Substitutions in a minibinder against Chitinophaga HslJ

The starting design was an 82-residue minibinder that lay with one strand paired against a strand of its target, the heat shock protein HslJ from Chitinophaga, and with a helix across the adjoining surface.

Target sequence: MLTKLILSATVVLLANTCNNKTATEKEQQDTTVTAAPAQQAPAADKPDPWSFIQKKRWNLIQLDGTTLEQSGIWLDFDTAQKRFSGNGGCNRLGGNYDADNQQIKFNQVISTRMACVDQAANERESSFLRLLSDHTYTFDIADQTLNLYDSGKVVLMFGMTDKPVATDRQ

Starting binder sequence: YLFEERIKDEGINLYIGIYKEDGKDYLDFEVDGYYAEVEAIGFSNDAELEKWKKGAKKFVNEMKNRYKEEPEEFKERYPKVN

Folding the sequences together gives this model.
Amino acid sequence: MLTKLILSATVVLLANTCNNKTATEKEQQDTTVTAAPAQQAPAADKPDPWSFIQKKRWNLIQLDGTTLEQSGIWLDFDTAQKRFSGNGGCNRLGGNYDADNQQIKFNQVISTRMACVDQAANERESSFLRLLSDHTYTFDIADQTLNLYDSGKVVLMFGMTDKPVATDRQ
Amino acid sequence: YLFEERIKDEGINLYIGIYKEDGKDYLDFEVDGYYAEVEAIGFSNDAELEKWKKGAKKFVNEMKNRYKEEPEEFKERYPKVN
């Protein structure tokens, strides 16, 4: 219910009149005005969200409205191959995704089928995988979180960490 | 089986099997004899089989890399077939 269309989507609409004139005015020096252009808030505000997203590990911190602590659920993205990999808490995950600057869809999700001793972890993983697979989400990045929306409601929220180094821990 | 492949890569024996059972599609694999079953979530029809083969191969390669990096953890998690 709390559709915070906060900033990420609406910011630029206030850009004022001149941009509409450029089409009429032709291309003089005014063509340099794309400084605040119809670049939509999400795409225009950030150069390439995916170059940043792929550098981090995204840990699930909210699942369908429920806040999680140390869920063990995370995703890594590889934009060169349009793949994701991760962990659902009990199992390793992998698959492909399609995304632009506003939407993402996860495809061909593959998961190992091990069971955790903790039944809550099994149920959480099951719910996560069902929400992840074959759904198209609108997304944004706000305040170090990656937020996936369905119909204006946050369905999956991830916090970021650095990816682990093999000689370190995680 | 819809697809089976055995590969030796970097001295590691890999097996990939895609099969149908009770109307559902599954993947299983081995890395040096350590076995896991895999659920193919969202696979809907045979027209997507080539995409699933490609994804399955990438997934098994990722598991092979985990086996190389942390072999004792891998061996504890997955049963040995032989």
């Amino acid at each position: 219910m709390l559709t915070k269309l906060i900033l990420s989507a609406t910011v630029v609409l206030l850009a004022n009149t001149c941009n509409n004139k450029t089409a009429t005015e032709k291309e003089q020096q005014d063509t340099t005005v794309t400084a605040a252009p119809a670049q939509q808030a999400p795409a225009a505000d950030k150069p390439d969200p995916w170059s940043f997203i792929q550098k981090k590990r995204w840990n699930l911190i909210q699942l369908d409205g429920t806040t999680l602590e140390q869920s063990g659920i995370w995703l890594d993205f590889d934009t060169a191959q349009k793949r994701f990999s991760g962990n659902g808490g009990c199992n390793r995950l992998g698959g492909n995704y399609d995304a632009d600057n506003q939407q993402i869809k996860f495809n061909q999700v593959i998961s190992t089928r091990m069971a955790c001793v903790d039944q809550a972890a099994n149920e959480r993983e099951s719910s996560f995988l069902r929400l992840l697979s074959d759904h198209t989400y609108t997304f944004d990045i706000a305040d170090q979180t990656l937020n996936l929306y369905d119909s204006g409601k946050v369905v999956l929220m991830f916090g970021m960490t650095d990816k682990p180094v093999a000689t370190d821990r995680q | 089986y819809l697809f089976e492949e055995r590969i030796k890569d970097e001295g590691i024996n890999l097996y990939i099997g895609i099969y149908k059972e009770d109307g559902k599609d599954y993947l299983d694999f081995e890395v040096d004899g350590y076995y896991a079953e895999v659920e193919a979530i969202g696979f809907s029809n045979d027209a997507e089989l080539e995409k699933w083969k490609k994804g399955a191969k990438k997934f098994v390669n990722e598991m092979k890399n985990r086996y190389k990096e942390e072999p004792e953890e891998f061996k504890e998690r997955y049963p040995k077939v032989n």

The structures here were computed, and every effect on binding was judged from a prediction of the interface, with nothing measured.

Binder residues E37, E39 and I41, in the fourth strand and the loop after it, made backbone hydrogen bonds with target R113, S111 and V109, respectively. The binder's first helix set W52 and F59 against the surface around target I110, while K58 and E62 met target R83 and R66 met target R92. Farther along, binder R77 and Y78 rested on target M114.

The first step combined two binder substitutions, W52->V and E62->W. The tryptophan had lain against target Q108 and I110, and the glutamate had formed a salt bridge with target R83. The pair was predicted to weaken binding and was dropped. The variant could not be placed reliably on the target. Losing either the aromatic surface or the charge pair could have been responsible, and this step did not separate them.

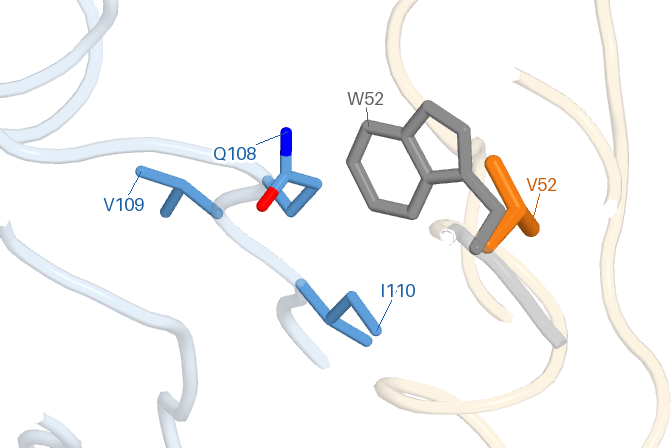
W52->V laid onto the earlier pose, with the old side chain in gray, the new one in orange and target Q108, V109 and I110 in blue. Only one of the repeated predictions is pictured each time, with dashes for its possible hydrogen bonds; the text goes by what most predictions agree on, which may be fewer bonds.

Next came F59->D, in the same helix, where the phenyl ring had contacted target L93, G94, I110 and T112. Predicted binding weakened, so F59 stayed. No dependable pose emerged, but aspartate probably suited this largely nonpolar patch poorly, since burying a carboxylate strips away its water with little in return.

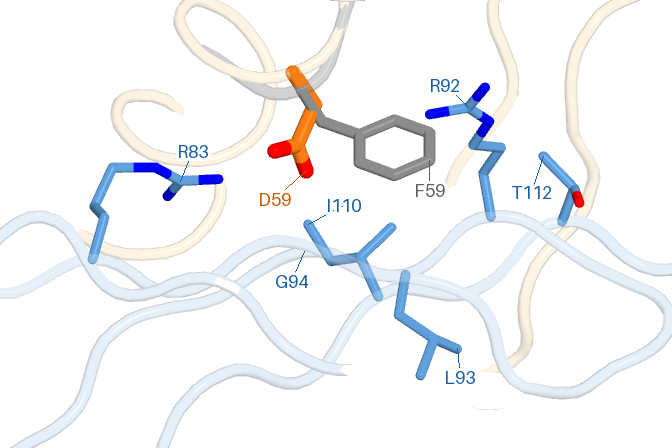
F59->D laid onto the earlier pose, near target L93, G94, I110 and T112.

The third step paired E39->T with A56->L. Besides its backbone bond to target S111, E39 had leaned on target R113, while A56, in the first helix, had only grazed target I110. Together they were predicted to weaken binding, and neither was kept. The binding geometry became uncertain. Threonine removed a negative charge near an arginine, and leucine may have crowded the helix against the target, but either could have been the cause.

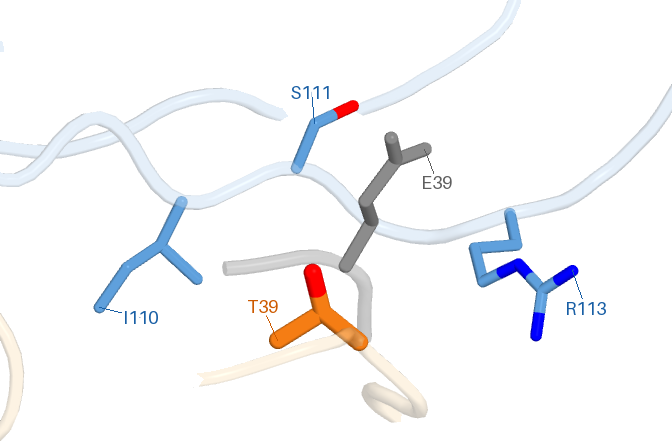
E39->T overlaid on the earlier pose, beside target I110, S111 and R113.

W52->V was then made alone, taking the indole away from target Q108 and I110. This was enough to weaken predicted binding, and the starting design stood. With no trustworthy pose to inspect, the likeliest reading was that this version of the binder relied on the large ring to cover that end of the target strand.

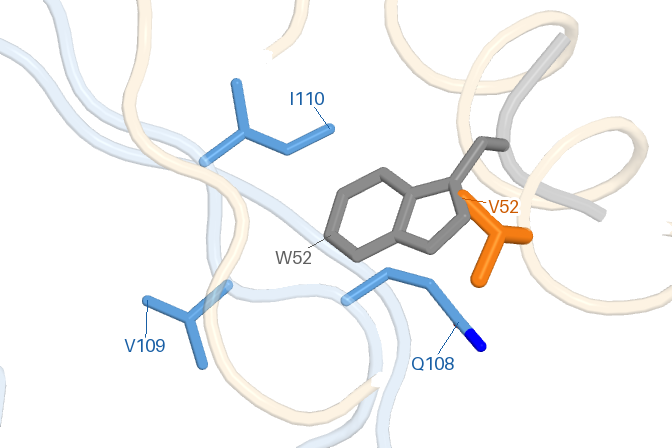
W52->V with target Q108, V109 and I110.

The fifth step made E39->L and A40->M in the pairing strand. E39 had engaged target S111 and R113, and A40 had lightly brushed target V109. The computed effect was weaker binding, and both were discarded. The complex had no well-defined arrangement. Both variants that replaced E39 had now lost ground, which hinted that an acid was useful near target R113, although each carried a second substitution.

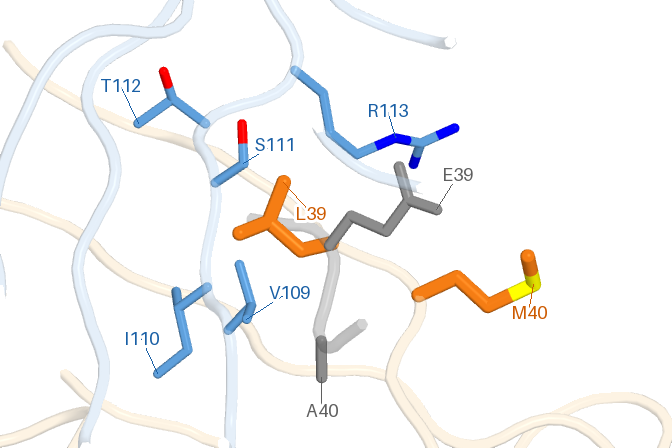
E39->L and A40->M laid onto the earlier pose, along target V109 through R113.

V38->R changed a strand residue that had sat against target I110 and T112. Arginine was predicted to weaken binding and was not retained. Its contacts could not be assigned with confidence, but a long, charged side chain was probably hard to accommodate where the two strands came so close.

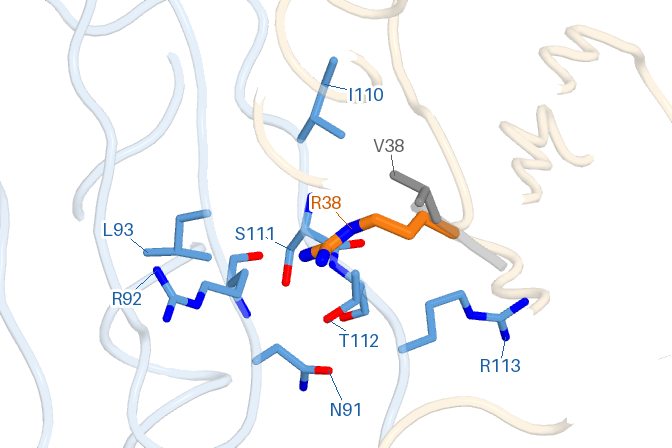
V38->R on the earlier pose, with target residues including L93, I110 and T112.

In the seventh step, K51->E reversed a charge on the first helix, where the lysine had made only glancing contact with target Q108. The substitution was predicted to strengthen binding, and this variant became the best design so far. The glutamate also did little more than reach Q108, so the contacts did not explain the gain. A better charge match to an arginine-rich site was one possibility.

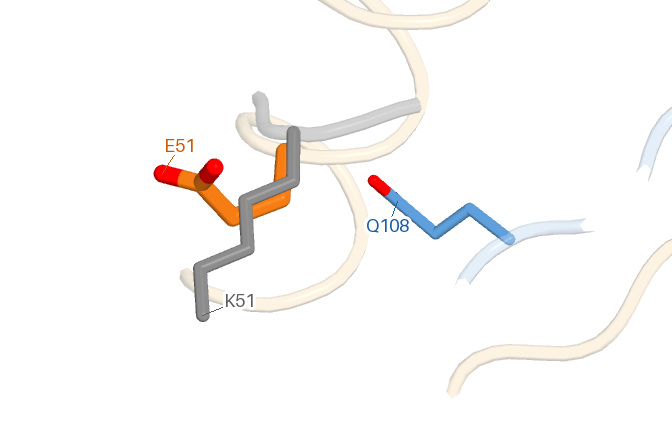
K51->E beside target Q108.

With E51 carried forward, W52->V was combined with R77->L. W52 had covered target I110, and R77, in the second helix, had hydrogen-bonded to the backbone of target C90 while resting on M114. Predicted binding weakened sharply, and the pair was set aside. No credible pose remained. Removing contacts at both ends of the interface may have been too much, though the share due to each substitution was unknown.

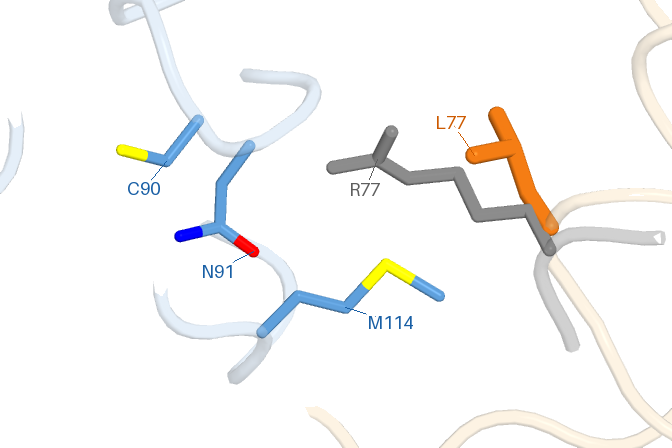
R77->L with target C90, N91 and M114.

The ninth step, V38->A, shortened the strand valine, which in the best design so far lay against target I110. This was predicted to strengthen binding greatly, and A38 was carried forward with E51. The binder shifted on the target, and the alanine settled against T112. Binder I41 picked up target L129, K58 came near the like charge of target R83, and E39 lost a salt bridge it had been making with target R113. Taken with the arginine result, this suggested a tight space in which a small side chain let the whole binder seat better.

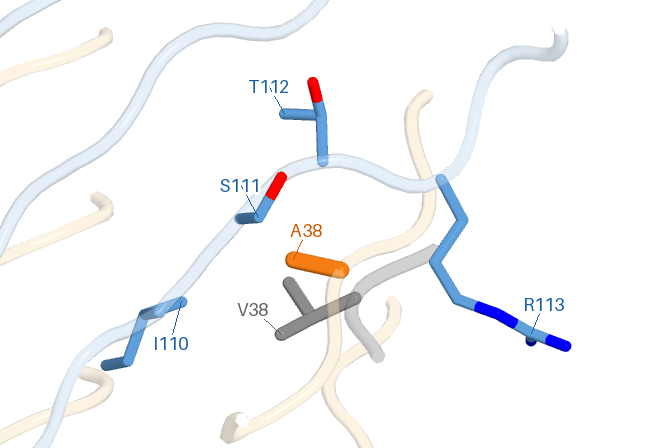
V38->A against target I110, S111, T112 and R113.

R66->Y followed, at a position in the first helix where the arginine had pressed against target R92, putting like charges together. Predicted binding was essentially unchanged, so R66 remained. Tyrosine kept the contact with R92. Elsewhere, binder E39 regained its salt bridge and F43 met target Q108, while I41 left target S133 and K58 no longer held its charge close to target R83. These exchanges may have roughly cancelled.

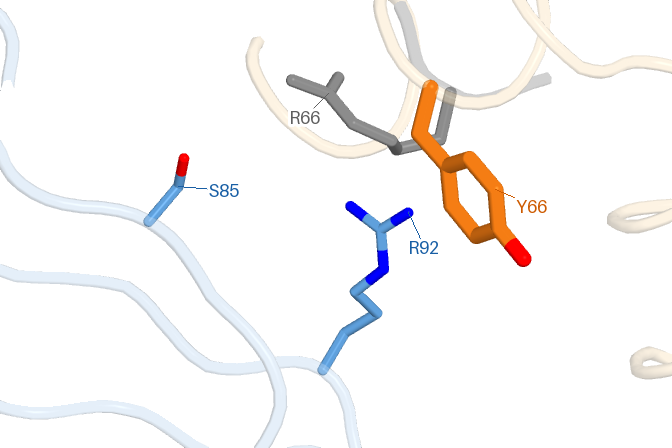
R66->Y near target S85 and R92.

The eleventh step, R66->I, replaced the same arginine beside target R92 with a branched aliphatic residue. It made no appreciable difference to predicted binding and was not adopted. Isoleucine also lay against R92, and binder F43 gained a backbone hydrogen bond to target D134. Since neither uncharged replacement helped alone, repulsion between the arginines was probably a minor cost.

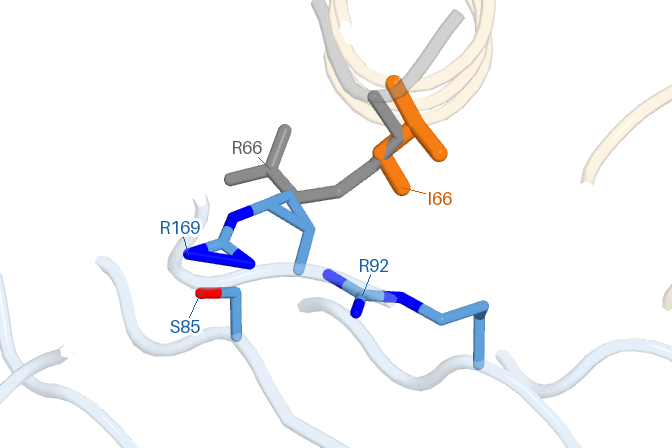
R66->I with target S85, R92 and R169.

W52->V and R66->Y were then made together on the design carrying A38 and E51, in which W52 touched target I110 and R66 touched target R92. The combination was predicted to strengthen binding and became the best design so far. Y66 rested on R92, and V52 had no lasting contact with the target. The loop after the binder's pairing strand changed its hold: G42 made a backbone hydrogen bond with target V109, F43 lay across target Q108 and I110, and I41 gave up its packing against target V109, L129 and S133.

Because R66->Y alone had been neutral, W52->V made the difference in this setting. Removing the indole plausibly let F43 take its place and the strand pairing extend. The earlier V52 variants had lacked both A38 and Y66, so the rearrangement may have depended on the shifted pose, the tyrosine or both.

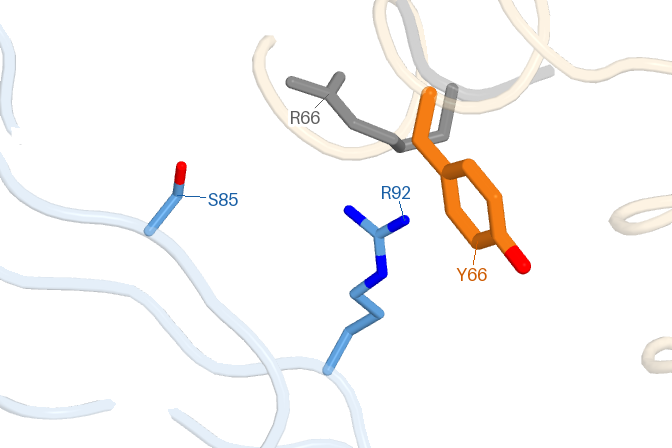
R66->Y alongside target S85 and R92.

The thirteenth step, E69->Q, neutralized a first-helix residue that had no persistent contact with the target. Computed binding stayed about level, and E69 was kept. Glutamine found no regular partner either, as expected for a position outside the interface.

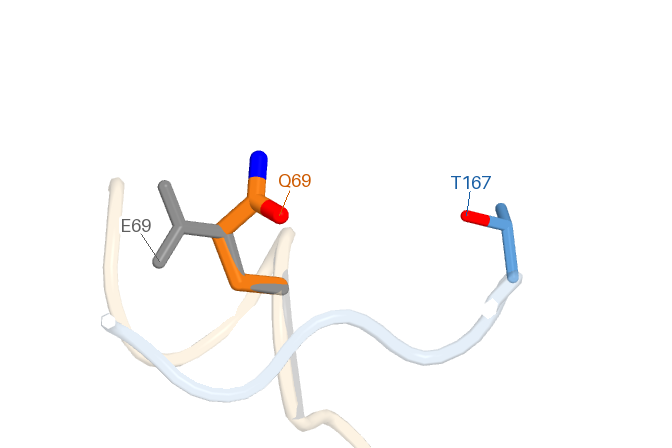
E69->Q shown with target T167.

A40->L enlarged a strand residue that had just skimmed target V109 and I110. It was predicted neither to strengthen nor to weaken binding, and the alanine stayed. Leucine made fuller contact with I110, and binder I41 recovered its packing against target V109 and L129, but F59 lost target S111. There seemed to be room for a larger residue here, with no net reward for filling it.

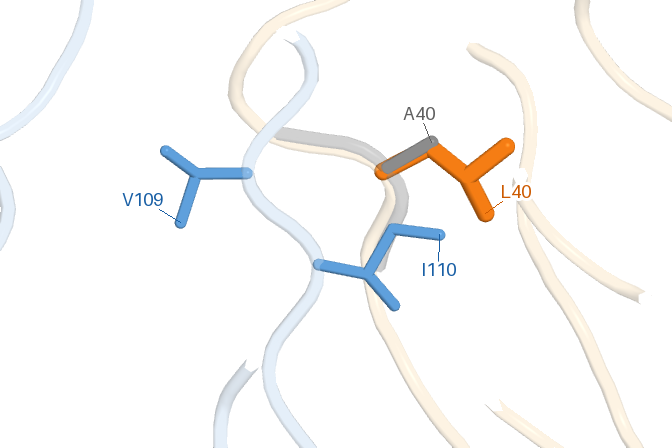
A40->L beside target V109 and I110.

R77->L was then made alone, removing the arginine that bonded to the backbone of target C90 and lay on M114. Predicted binding held about steady, and the substitution was not taken up. Leucine lost the hydrogen bond and scarcely reached M114, so those contacts appeared dispensable in this design. That did not settle its part in the earlier pairing with W52->V, which had been made before the pose shifted.

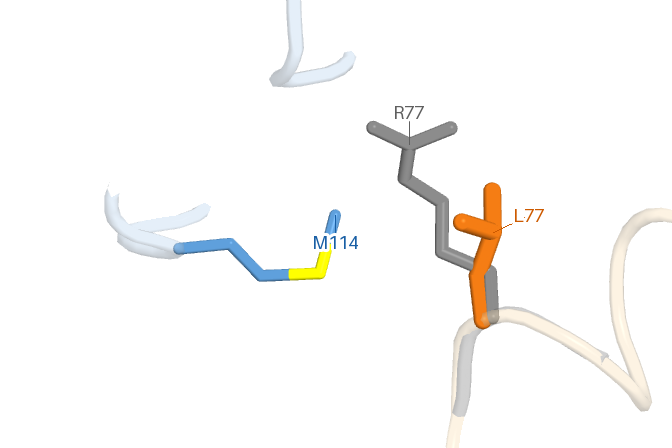
R77->L near target M114, with the old binder laid onto the new pose.

The best design overall came from the twelfth step and carried V38->A, K51->E, W52->V and R66->Y. Its interface was modelled with confidence, and it was predicted to bind far more strongly than the start.

Final binder sequence: YLFEERIKDEGINLYIGIYKEDGKDYLDFEVDGYYAEAEAIGFSNDAELEEVKKGAKKFVNEMKNYYKEEPEEFKERYPKVN

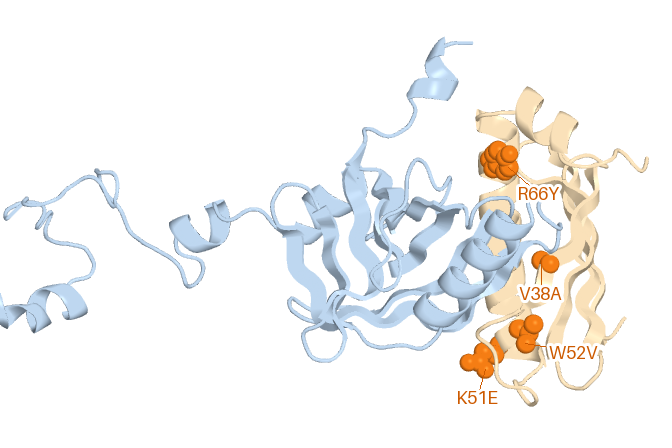
The whole final complex, with the target in pale blue, the binder in pale orange and the side chains that differ from the start as orange spheres.

For this target, the predictions favored a binder that paired its backbone with the target strand, using E37 against R113, E39 against S111, and I41 and G42 against V109. They favored a small side chain at binder position 38 and aromatic cover around it, with F59 on the patch around target L93, G94 and I110, F43 on target Q108 and I110, and F29 on target T112. The preferred design offered acids to the target's arginines, E37 to R113 and E62 to R83, and its E51 hydrogen-bonded to target Q108. Binder M63 and Y66 lay against target R92, Y26 against R113, and R77 and Y78 against M114.

The predictions argued against a long, charged residue at binder position 38, an acid at 59 and, less certainly, replacing E39 or E62. The single substitutions at 40, 69 and 77 offered nothing. At 52 they favored valine only in the design with A38 and Y66, where F43 covered the same surface, and otherwise favored keeping the tryptophan.